# Minibinder variants against PncC

The target is nicotinamide-nucleotide amidohydrolase PncC from Pseudomonadota.

Target sequence: MNEPDQVALERLADEVGGLLLLAGERLTTAESCTGGWLSQCITAVSGSSRWFDRGFISYSNEAKTDLLGVDAGTLASHGAVSEATAAAMALGALARSPADWAVAITGIAGPTGGTAAKPVGTVCFAWARAVDGQVSTVTRHFPGDRRAVRAQSVEHALRELLPRVGHRCA

Starting binder sequence: GEEERRAYIARLRDNIEIIIFRLKKYLEPGSPDYEALESILRRLRAAALDDGAKARQLRGEVAAVIYRRAAAQ

Folding the sequences together gives this model.
């Protein structure tokens, strides 16, 4: 199976939450193409209110600006699906919450909306840390249909939090 | 101050126990990771309640179990 099932996603969320609790830290999320699925996996974990603060769903360009303060110049220059926009979304979520970490997801789940430069399955991520403002980004290209791209995006966002938050526990 | 330090240690100790309880749900009793978590819990409970260094050490050990599990997937 090339895409995670819901049980696997909820287990990852539980593990991320464990690390956040150990670090004494909280998480916020900024979702576009995943439509709230990341936050759903997080809130499916009993007790997640102790480490999850809030989620933003910024599905349109206007929502990215209005909810998260993503600069119109960033959207014009780089597009909604870009590492620059993902970083701005994550930083925007941090600025609008008491969380210690933000994760942002913006991508092209398909079946339409791709270009030669950014084909269907292109998803950009950002993880931001409040304590020092550190932001890391990555672009992934996931296989499969719309549902598969979205599920893999949720998995990737959670899996990459493990080492980042885990480093805070060492 | 000292009151804040003690409150932090108490909270950390509580979180370590909660996390061990949750992680054991994903593990076979008797497996290496399960036994590691049992050992951590025993050492936590044996430690002085205000021993921050021990609590932080055990926090690191729990995080390592989580890392090993994630890497094994």
């Amino acid at each position: 199976m090339n895409e995670p099932d819901q049980v696997a996603l909820e287990r990852l969320a539980d593990e991320v939450g464990g690390l956040l609790l150990l670090a004494g830290e909280r998480l916020t999320t900024a979702e576009s193409c995943t439509g709230g699925w990341l936050s759903q996996c997080i809130t499916a974990v009993s007790g997640s209110s102790r480490w999850f603060d809030r989620g933003f769903i910024s599905y349109s360009n206007e929502a990215k600006t209005d909810l998260l303060g993503v600069d119109a110049g960033t959207l014009a220059s780089h597009g909604a699906v870009s590492e620059a926009t993902a970083a701005a979304m994550a930083l925007g979520a941090l600025a609008r919450s008491p969380a210690d970490w933000a994760v942002a997801i913006t991508g092209i789940a398909g079946p339409t909306g791709g270009t030669a430069a950014k084909p269907v399955g292109t998803v950009c991520f950002a993880w931001a840390r409040a304590v020092d403002g550190q932001v890391s980004t990555v672009t992934r290209h996931f296989p499969g249909d719309r549902r598969a791209v979205r599920a893999q995006s949720v998995e990737h966002a959670l899996r990459e939090l493990l080492p980042r938050v885990g480093h805070r526990c060492a | 101050g000292e009151e804040e330090r003690r409150a932090y240690i108490a909270r950390l100790r509580d979180n370590i126990e909660i996390i061990i309880f949750r992680l054991k749900k994903y593990l076979e009793p008797g497996s290496p990771d399960y036994e590691a978590l049992e050992s951590i819990l025993r050492r936590l409970r044996a430690a002085a309640l205000d021993d921050g260094a021990k609590a932080r050490q055990l926090r690191g050990e729990v995080a390592a179990v989580i890392y090993r599990r994630a890497a094994a997937q």

All structures and binding effects described here are predicted by computation, and none is measured in the laboratory.

1. The first candidate carries R59F and I66F, both in helix 3 of the binder. The baseline, meaning the best design so far, is the starting sequence, and its position on the target is too uncertain to say what R59 or I66 touches. Our calculations indicate that the pair disfavors complex formation with the target. The candidate has no reliable position either, so contacts cannot explain the result, and neither phenylalanine can be blamed alone. Both mutations are dropped.

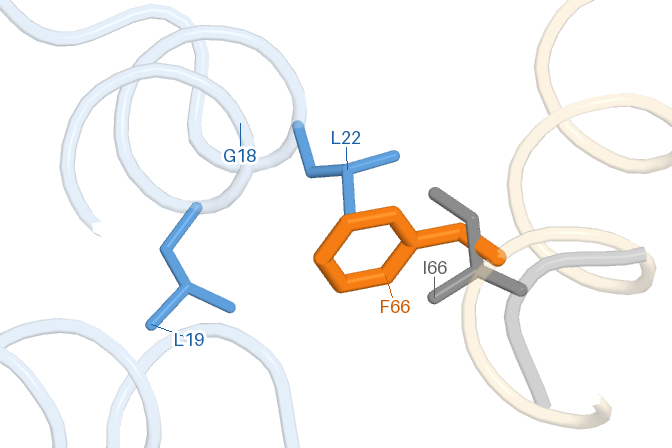
Binder mutation I66F near target G18, L19 and L22, with the old binder laid onto the new pose; in the close-ups, the old side chain is gray, the new one orange and target residues blue. The close-ups each come from a single predicted structure, whose polar contacts are dashed; some don't hold up in repeat predictions, and the text doesn't count them.

2. R69K exchanges one positively charged side chain for another in helix 3, where the arginine has no contacts that can be assigned. Against the target, the R69K form is predicted to perform on a par with the baseline. Its placement remains uncertain. A swap that preserves charge and much of the side chain's length probably changes little, and the starting sequence stays as the baseline.

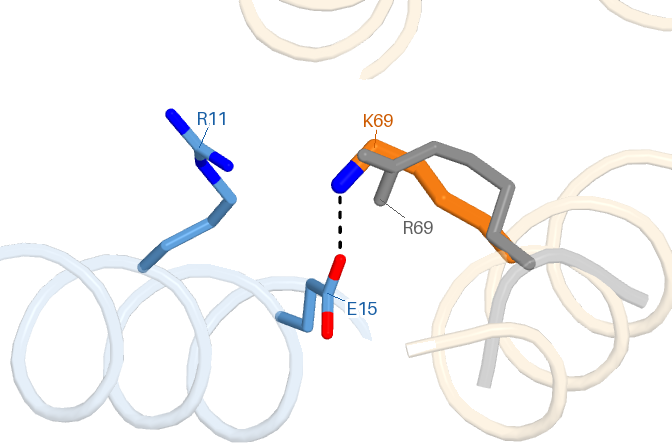
Binder mutation R69K, shown with target R11 and E15.

3. This candidate combines L12M in binder helix 1 with A70E in helix 3. Neither original residue has a dependable partner on the target. With both mutations installed, the design is expected to prove an inferior binder. It still settles into no clear binding position, so there is no structural basis for choosing between the more flexible methionine and the added negative charge as the cause. Neither is carried forward.

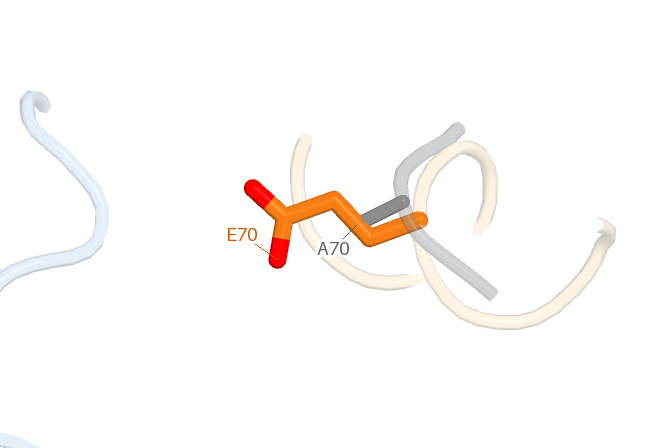
Binder mutation A70E, with the old binder laid onto the new pose and no target residue close enough to be drawn.

4. Q73R puts a positive charge on the binder's last residue, in the loop after helix 3. The glutamine's contacts are unknown, like the others in the baseline. Once Q73R is made, the binder is predicted to grip the target far more tightly than the baseline does. The complex now has a defined arrangement, in which binder R73 forms a salt bridge with target E15 and lies against target R11. This brings like charges close together, but arginines can stack, especially beside an acidic group. The likely gain is a charge pairing with E15 that neutral glutamine cannot offer, which may anchor this end of the binder. Q73R enters the baseline.

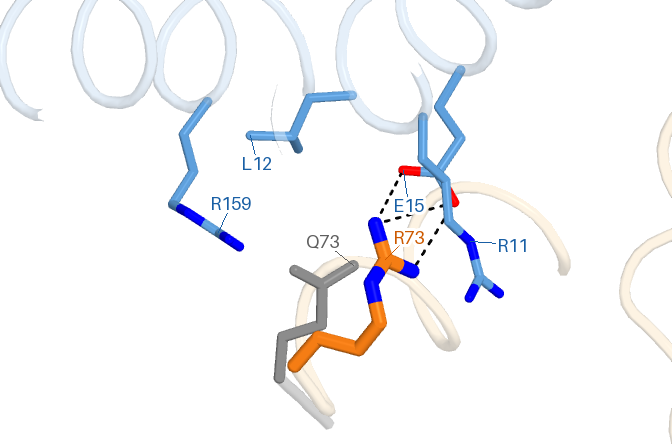
Binder mutation Q73R, shown with target R11, L12, E15 and R159.

5. G60V adds a branched side chain in helix 3, where the glycine only grazes target C169. Our calculations indicate that G60V disfavors complex formation relative to the baseline. The valine rests against target A170, and elsewhere binder K25 gains a salt bridge with target D14. These added contacts do not explain the loss. Valine may be too bulky for a spot where the helix passes close to the end of the target chain. G60 stays.

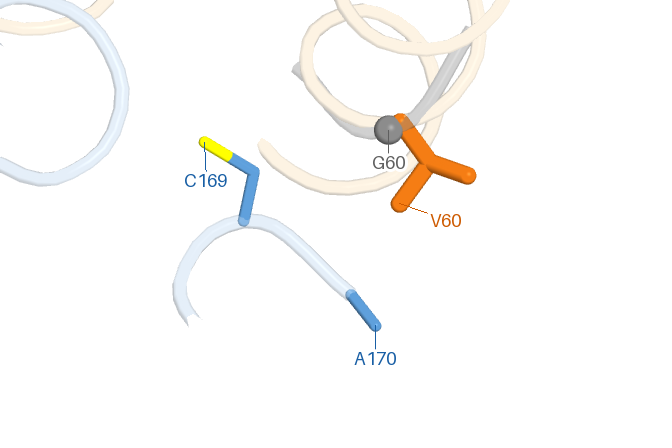
Binder mutation G60V, shown with target C169 and A170.

6. L23Q replaces a hydrophobic residue in helix 1 with a polar one. The leucine makes no consistent contact with PncC. Against the target, the L23Q form is computed to perform better than the baseline. The glutamine lightly touches target D14 and E15, and the salt bridge from binder K25 to target D14 appears again. That bridge also accompanies the unfavorable G60V, so it is a weak explanation by itself. More plausibly, an amide that can donate hydrogen bonds suits this acidic patch better than leucine does. L23Q is carried forward.

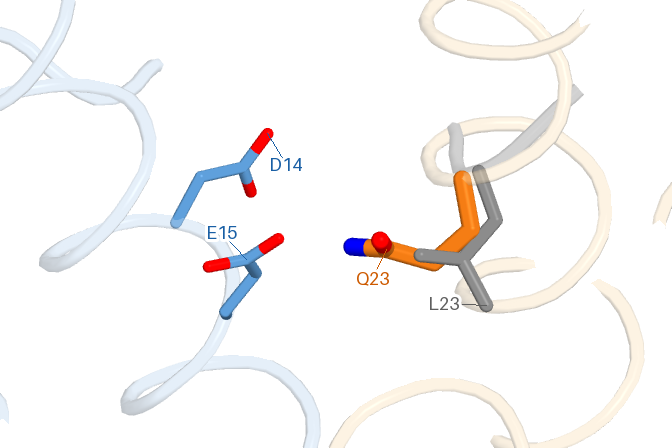
Binder mutation L23Q, shown with target D14 and E15.

7. Y67L changes a helix 3 tyrosine that lies against target L162 and P163. With Y67L installed, the design is expected to prove a superior binder to the baseline. The leucine keeps the contact with target L162 and exchanges P163 for target L19. A compact aliphatic side chain may fit more comfortably between these target leucines in this version of the binder, although the contacts establish no general preference over tyrosine. Y67L joins the baseline.

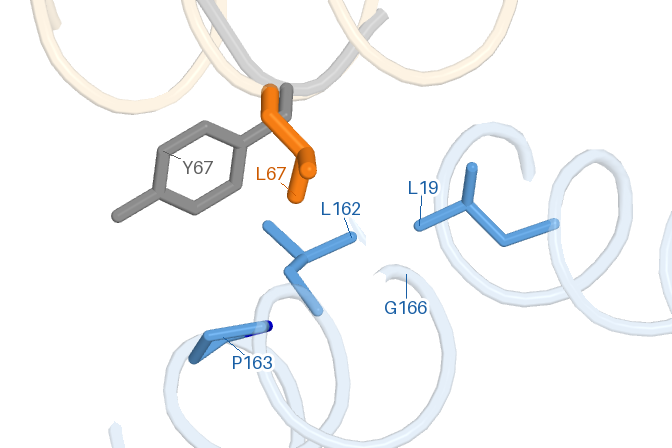
Binder mutation Y67L, shown with target L19, L162, P163 and G166.

8. This candidate pairs I19V in helix 1 with R69V in helix 3. Binder I19 sits against target G18, L21 and L22, while binder R69 is close to the like charge of target R11. Once both mutations are made, the binder is predicted to grip the target more tightly than the baseline does. Binder V19 keeps the same partners, and V69 just brushes target R11 and E15. Elsewhere, binder N15 comes to rest on target L21, binder I16 meets target L22, and binder Q23 gains a hydrogen bond to the backbone of target D14. The smaller residue at 19 may let helix 1 sit closer, and removing the charge at 69 may relieve repulsion. The two effects cannot be separated here, and both mutations are kept.

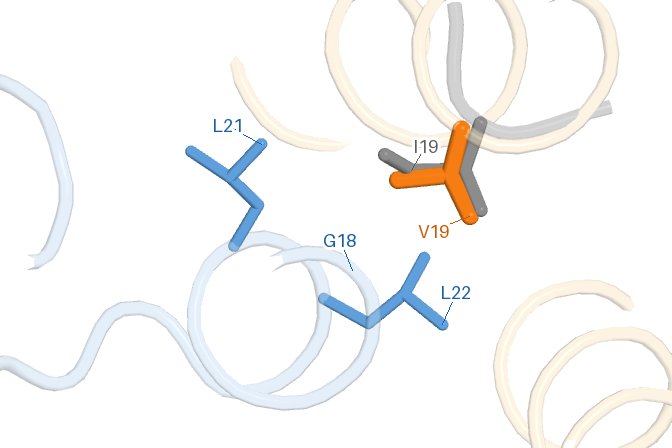
Binder mutation I19V, shown with target G18, L21 and L22.

9. R22T shortens a residue in helix 1. Binder R22 forms a salt bridge with target D14 and hydrogen bonds to the backbone and side chain of S46, in a target loop. Our calculations indicate that R22T is roughly neutral toward complex formation. The threonine loses those interactions and only skims D14. Such polar contacts may bring little net benefit, since they compete with water and restrain a flexible side chain. The baseline keeps R22.

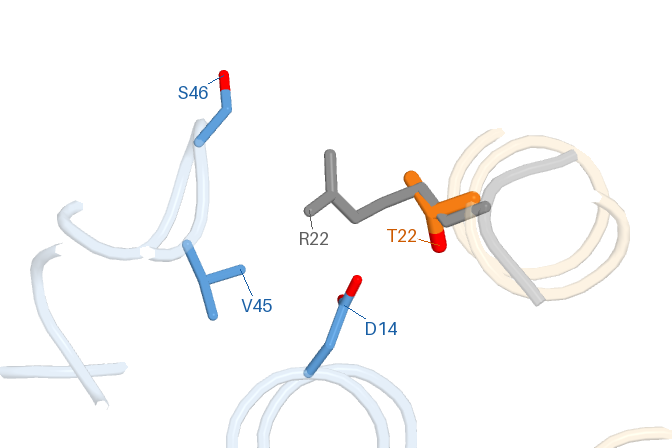
Binder mutation R22T, shown with target D14, V45 and S46.

10. V62I and I66W enlarge residues one turn apart in helix 3. Binder V62 contacts target L22, and binder I66 lies across target E15 and L19. Against the target, this form is predicted to perform far worse than the baseline. I62 still reaches target L22, but W66 retains only E15. Although binder L67 picks up target P163, helix 1 loses contacts: binder R22 gives up a hydrogen bond to target S46, and binder Q23 loses both its bond to the target D14 backbone and its contact with E15. The bulky tryptophan plausibly wedges the surfaces apart, though a contribution from V62I cannot be excluded. Both are dropped.

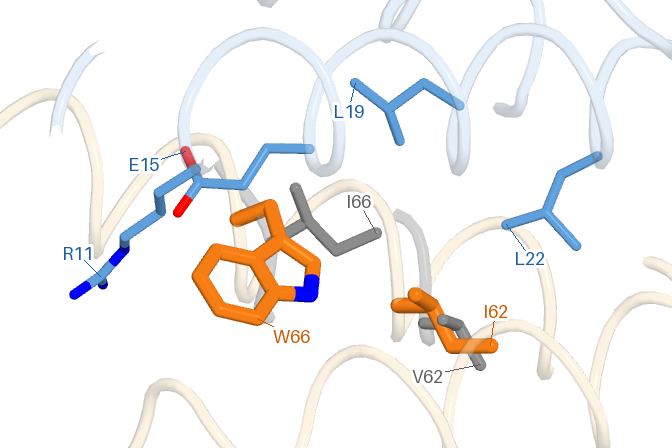
Binder mutations I66W and V62I, shown with target R11, E15, L19 and L22.

11. L67Y returns tyrosine to the helix 3 position where leucine contacts target L19 and L162. With L67Y installed, the design is expected to prove a binder about equivalent to the baseline. The tyrosine again lies on target L162 and P163, and binder N15 no longer rests on target L21. The advantage of leucine in candidate 7 therefore does not reappear. It may depend on the surrounding sequence, which now includes I19V and R69V, but the contacts leave this unresolved. L67 stays.

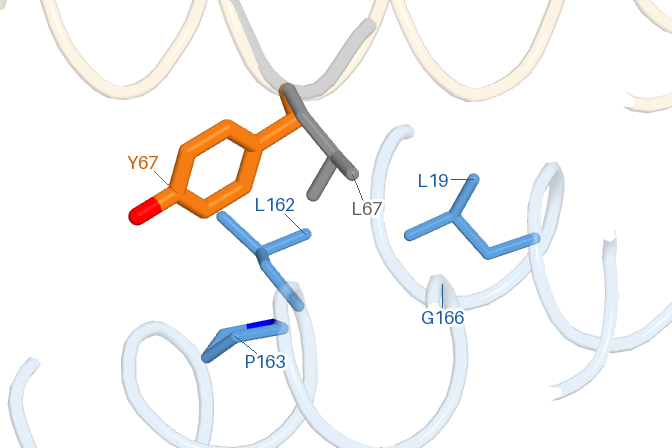
Binder mutation L67Y, shown with target L19, L162, P163 and G166.

12. K25Y replaces the helix 1 lysine that forms a salt bridge with target D14. Once K25Y is made, the binder is predicted to grip the target about as tightly as the baseline does. The tyrosine finds no lasting partner on the target. The bridge thus seems dispensable, perhaps because binder R22, Q23 and Y26 also engage D14. The baseline is unchanged.

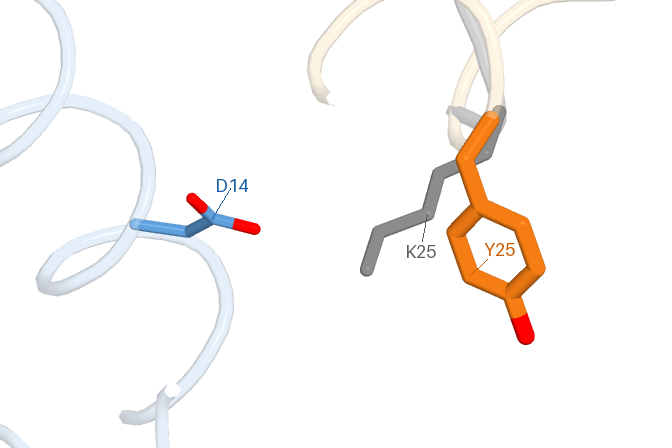
Binder mutation K25Y, shown with target D14.

13. This candidate carries R59K and L67V, both in helix 3. Binder R59 lies along target L22 and C169 and forms hydrogen bonds to the backbone of target C169 and A170, while binder L67 contacts target L19 and L162. Our calculations indicate that the pair is about neutral toward complex formation. K59 keeps the packing without the hydrogen bonds, V67 makes only glancing contact with target L19, L162 and G166, and binder N15 loses its packing against target L21. Both positions appear to tolerate a smaller residue of similar chemistry, although opposing effects could be cancelling. Neither mutation is adopted.

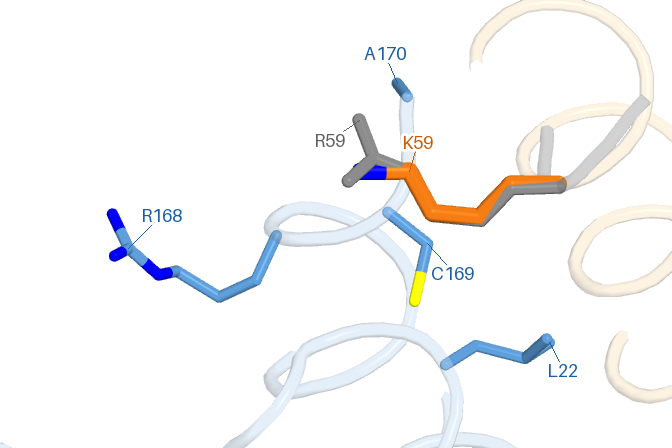
Binder mutation R59K, shown with target L22, R168, C169 and A170.

14. A70D and R73H alter the end of helix 3 and the loop after it. The backbone of binder A70 forms a hydrogen bond with target R159. Binder R73 pairs with target E15, rests on target R11 and lies near R159. Against the target, this form is computed to perform worse than the baseline. D70 gains a salt bridge with R159 and contacts target L162, but it also sits near the negative charge of E15. H73 has only a faint contact with R11. A likely reason for the decline is that target E15 loses a positive partner and acquires a negative neighbor, though each mutation's share is unknown. Both are dropped.

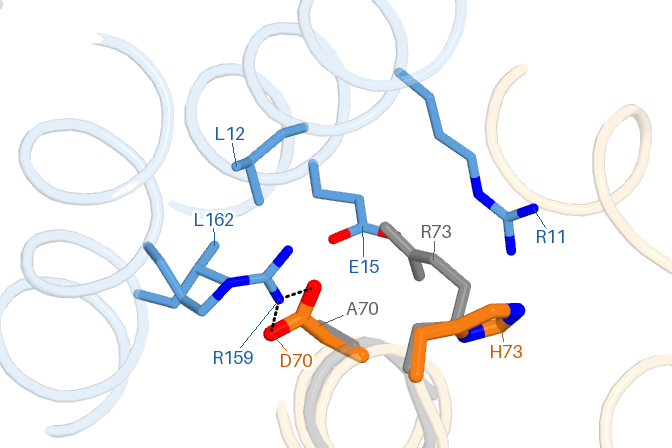
Binder mutations A70D and R73H, shown with target R11, L12, E15, R159 and L162.

15. R59Y places an aromatic ring in helix 3, where the arginine contacts target L22 and C169 and bonds to the backbone of C169 and A170. With R59Y installed, the design is expected to prove an inferior binder to the baseline. The tyrosine keeps the same packing partners and forms hydrogen bonds to the backbone of target R168 and C169, while binder L67 gains contact with target G166. The contacts alone do not account for the decline. Since lysine is tolerated in candidate 13 without such bonds, positive charge or flexibility may matter more here than hydrogen bonding. R59 stays.

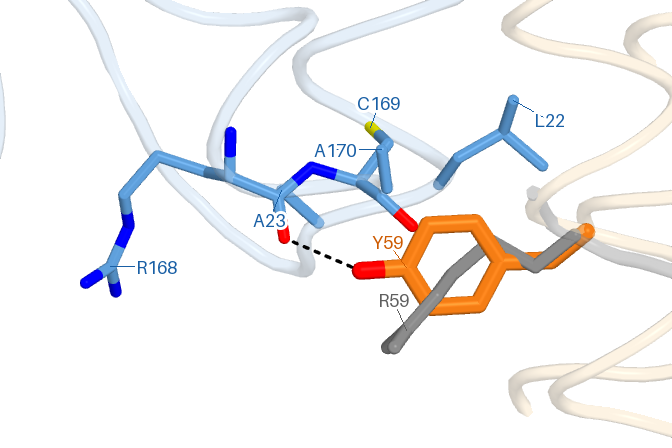
Binder mutation R59Y, shown with target L22, A23, R168, C169 and A170.

The best design overall is candidate 8, which differs from the start by I19V, L23Q, Y67L, R69V and Q73R. It is predicted to bind far better than the starting sequence, and its interface is modelled with confidence.

Final binder sequence: GEEERRAYIARLRDNIEIVIFRQKKYLEPGSPDYEALESILRRLRAAALDDGAKARQLRGEVAAVILRVAAAR

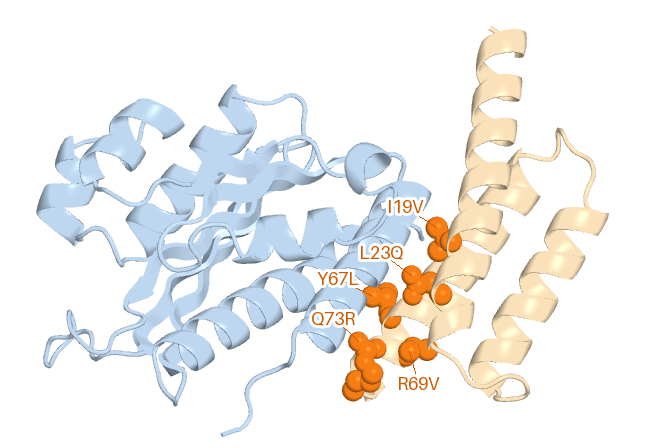
The whole final complex, with the target in pale blue, the binder in pale orange and the side chains that differ from the start as orange spheres.

The predictions favor a binder whose helices 1 and 3 cover the nonpolar surface formed by target G18, L19, L21, L22, L162 and C169. Binder I16, V19, V62, A63, I66 and L67 do this with small or medium aliphatic side chains, supported by N15, which bonds to the backbone of target L21. Position 67 is fairly permissive in the final sequence, while position 59 appears to prefer a flexible, positively charged residue.

Around target R11, D14 and E15, the predictions favor arginine at binder position 73, which pairs with E15 and gives the largest computed gain. They also favor polar glutamine over leucine at 23, and possibly an uncharged residue at 69. Binder Y26 contacts target R11 and D14 but is untested, and the salt bridge from either binder R22 or K25 can be given up at little predicted cost.

The changes to avoid, on these predictions, are valine in place of glycine at 60 and tyrosine at 59. Aromatic residues at 66 and acidic residues at 70 also look unfavorable, although each is tested only alongside another mutation.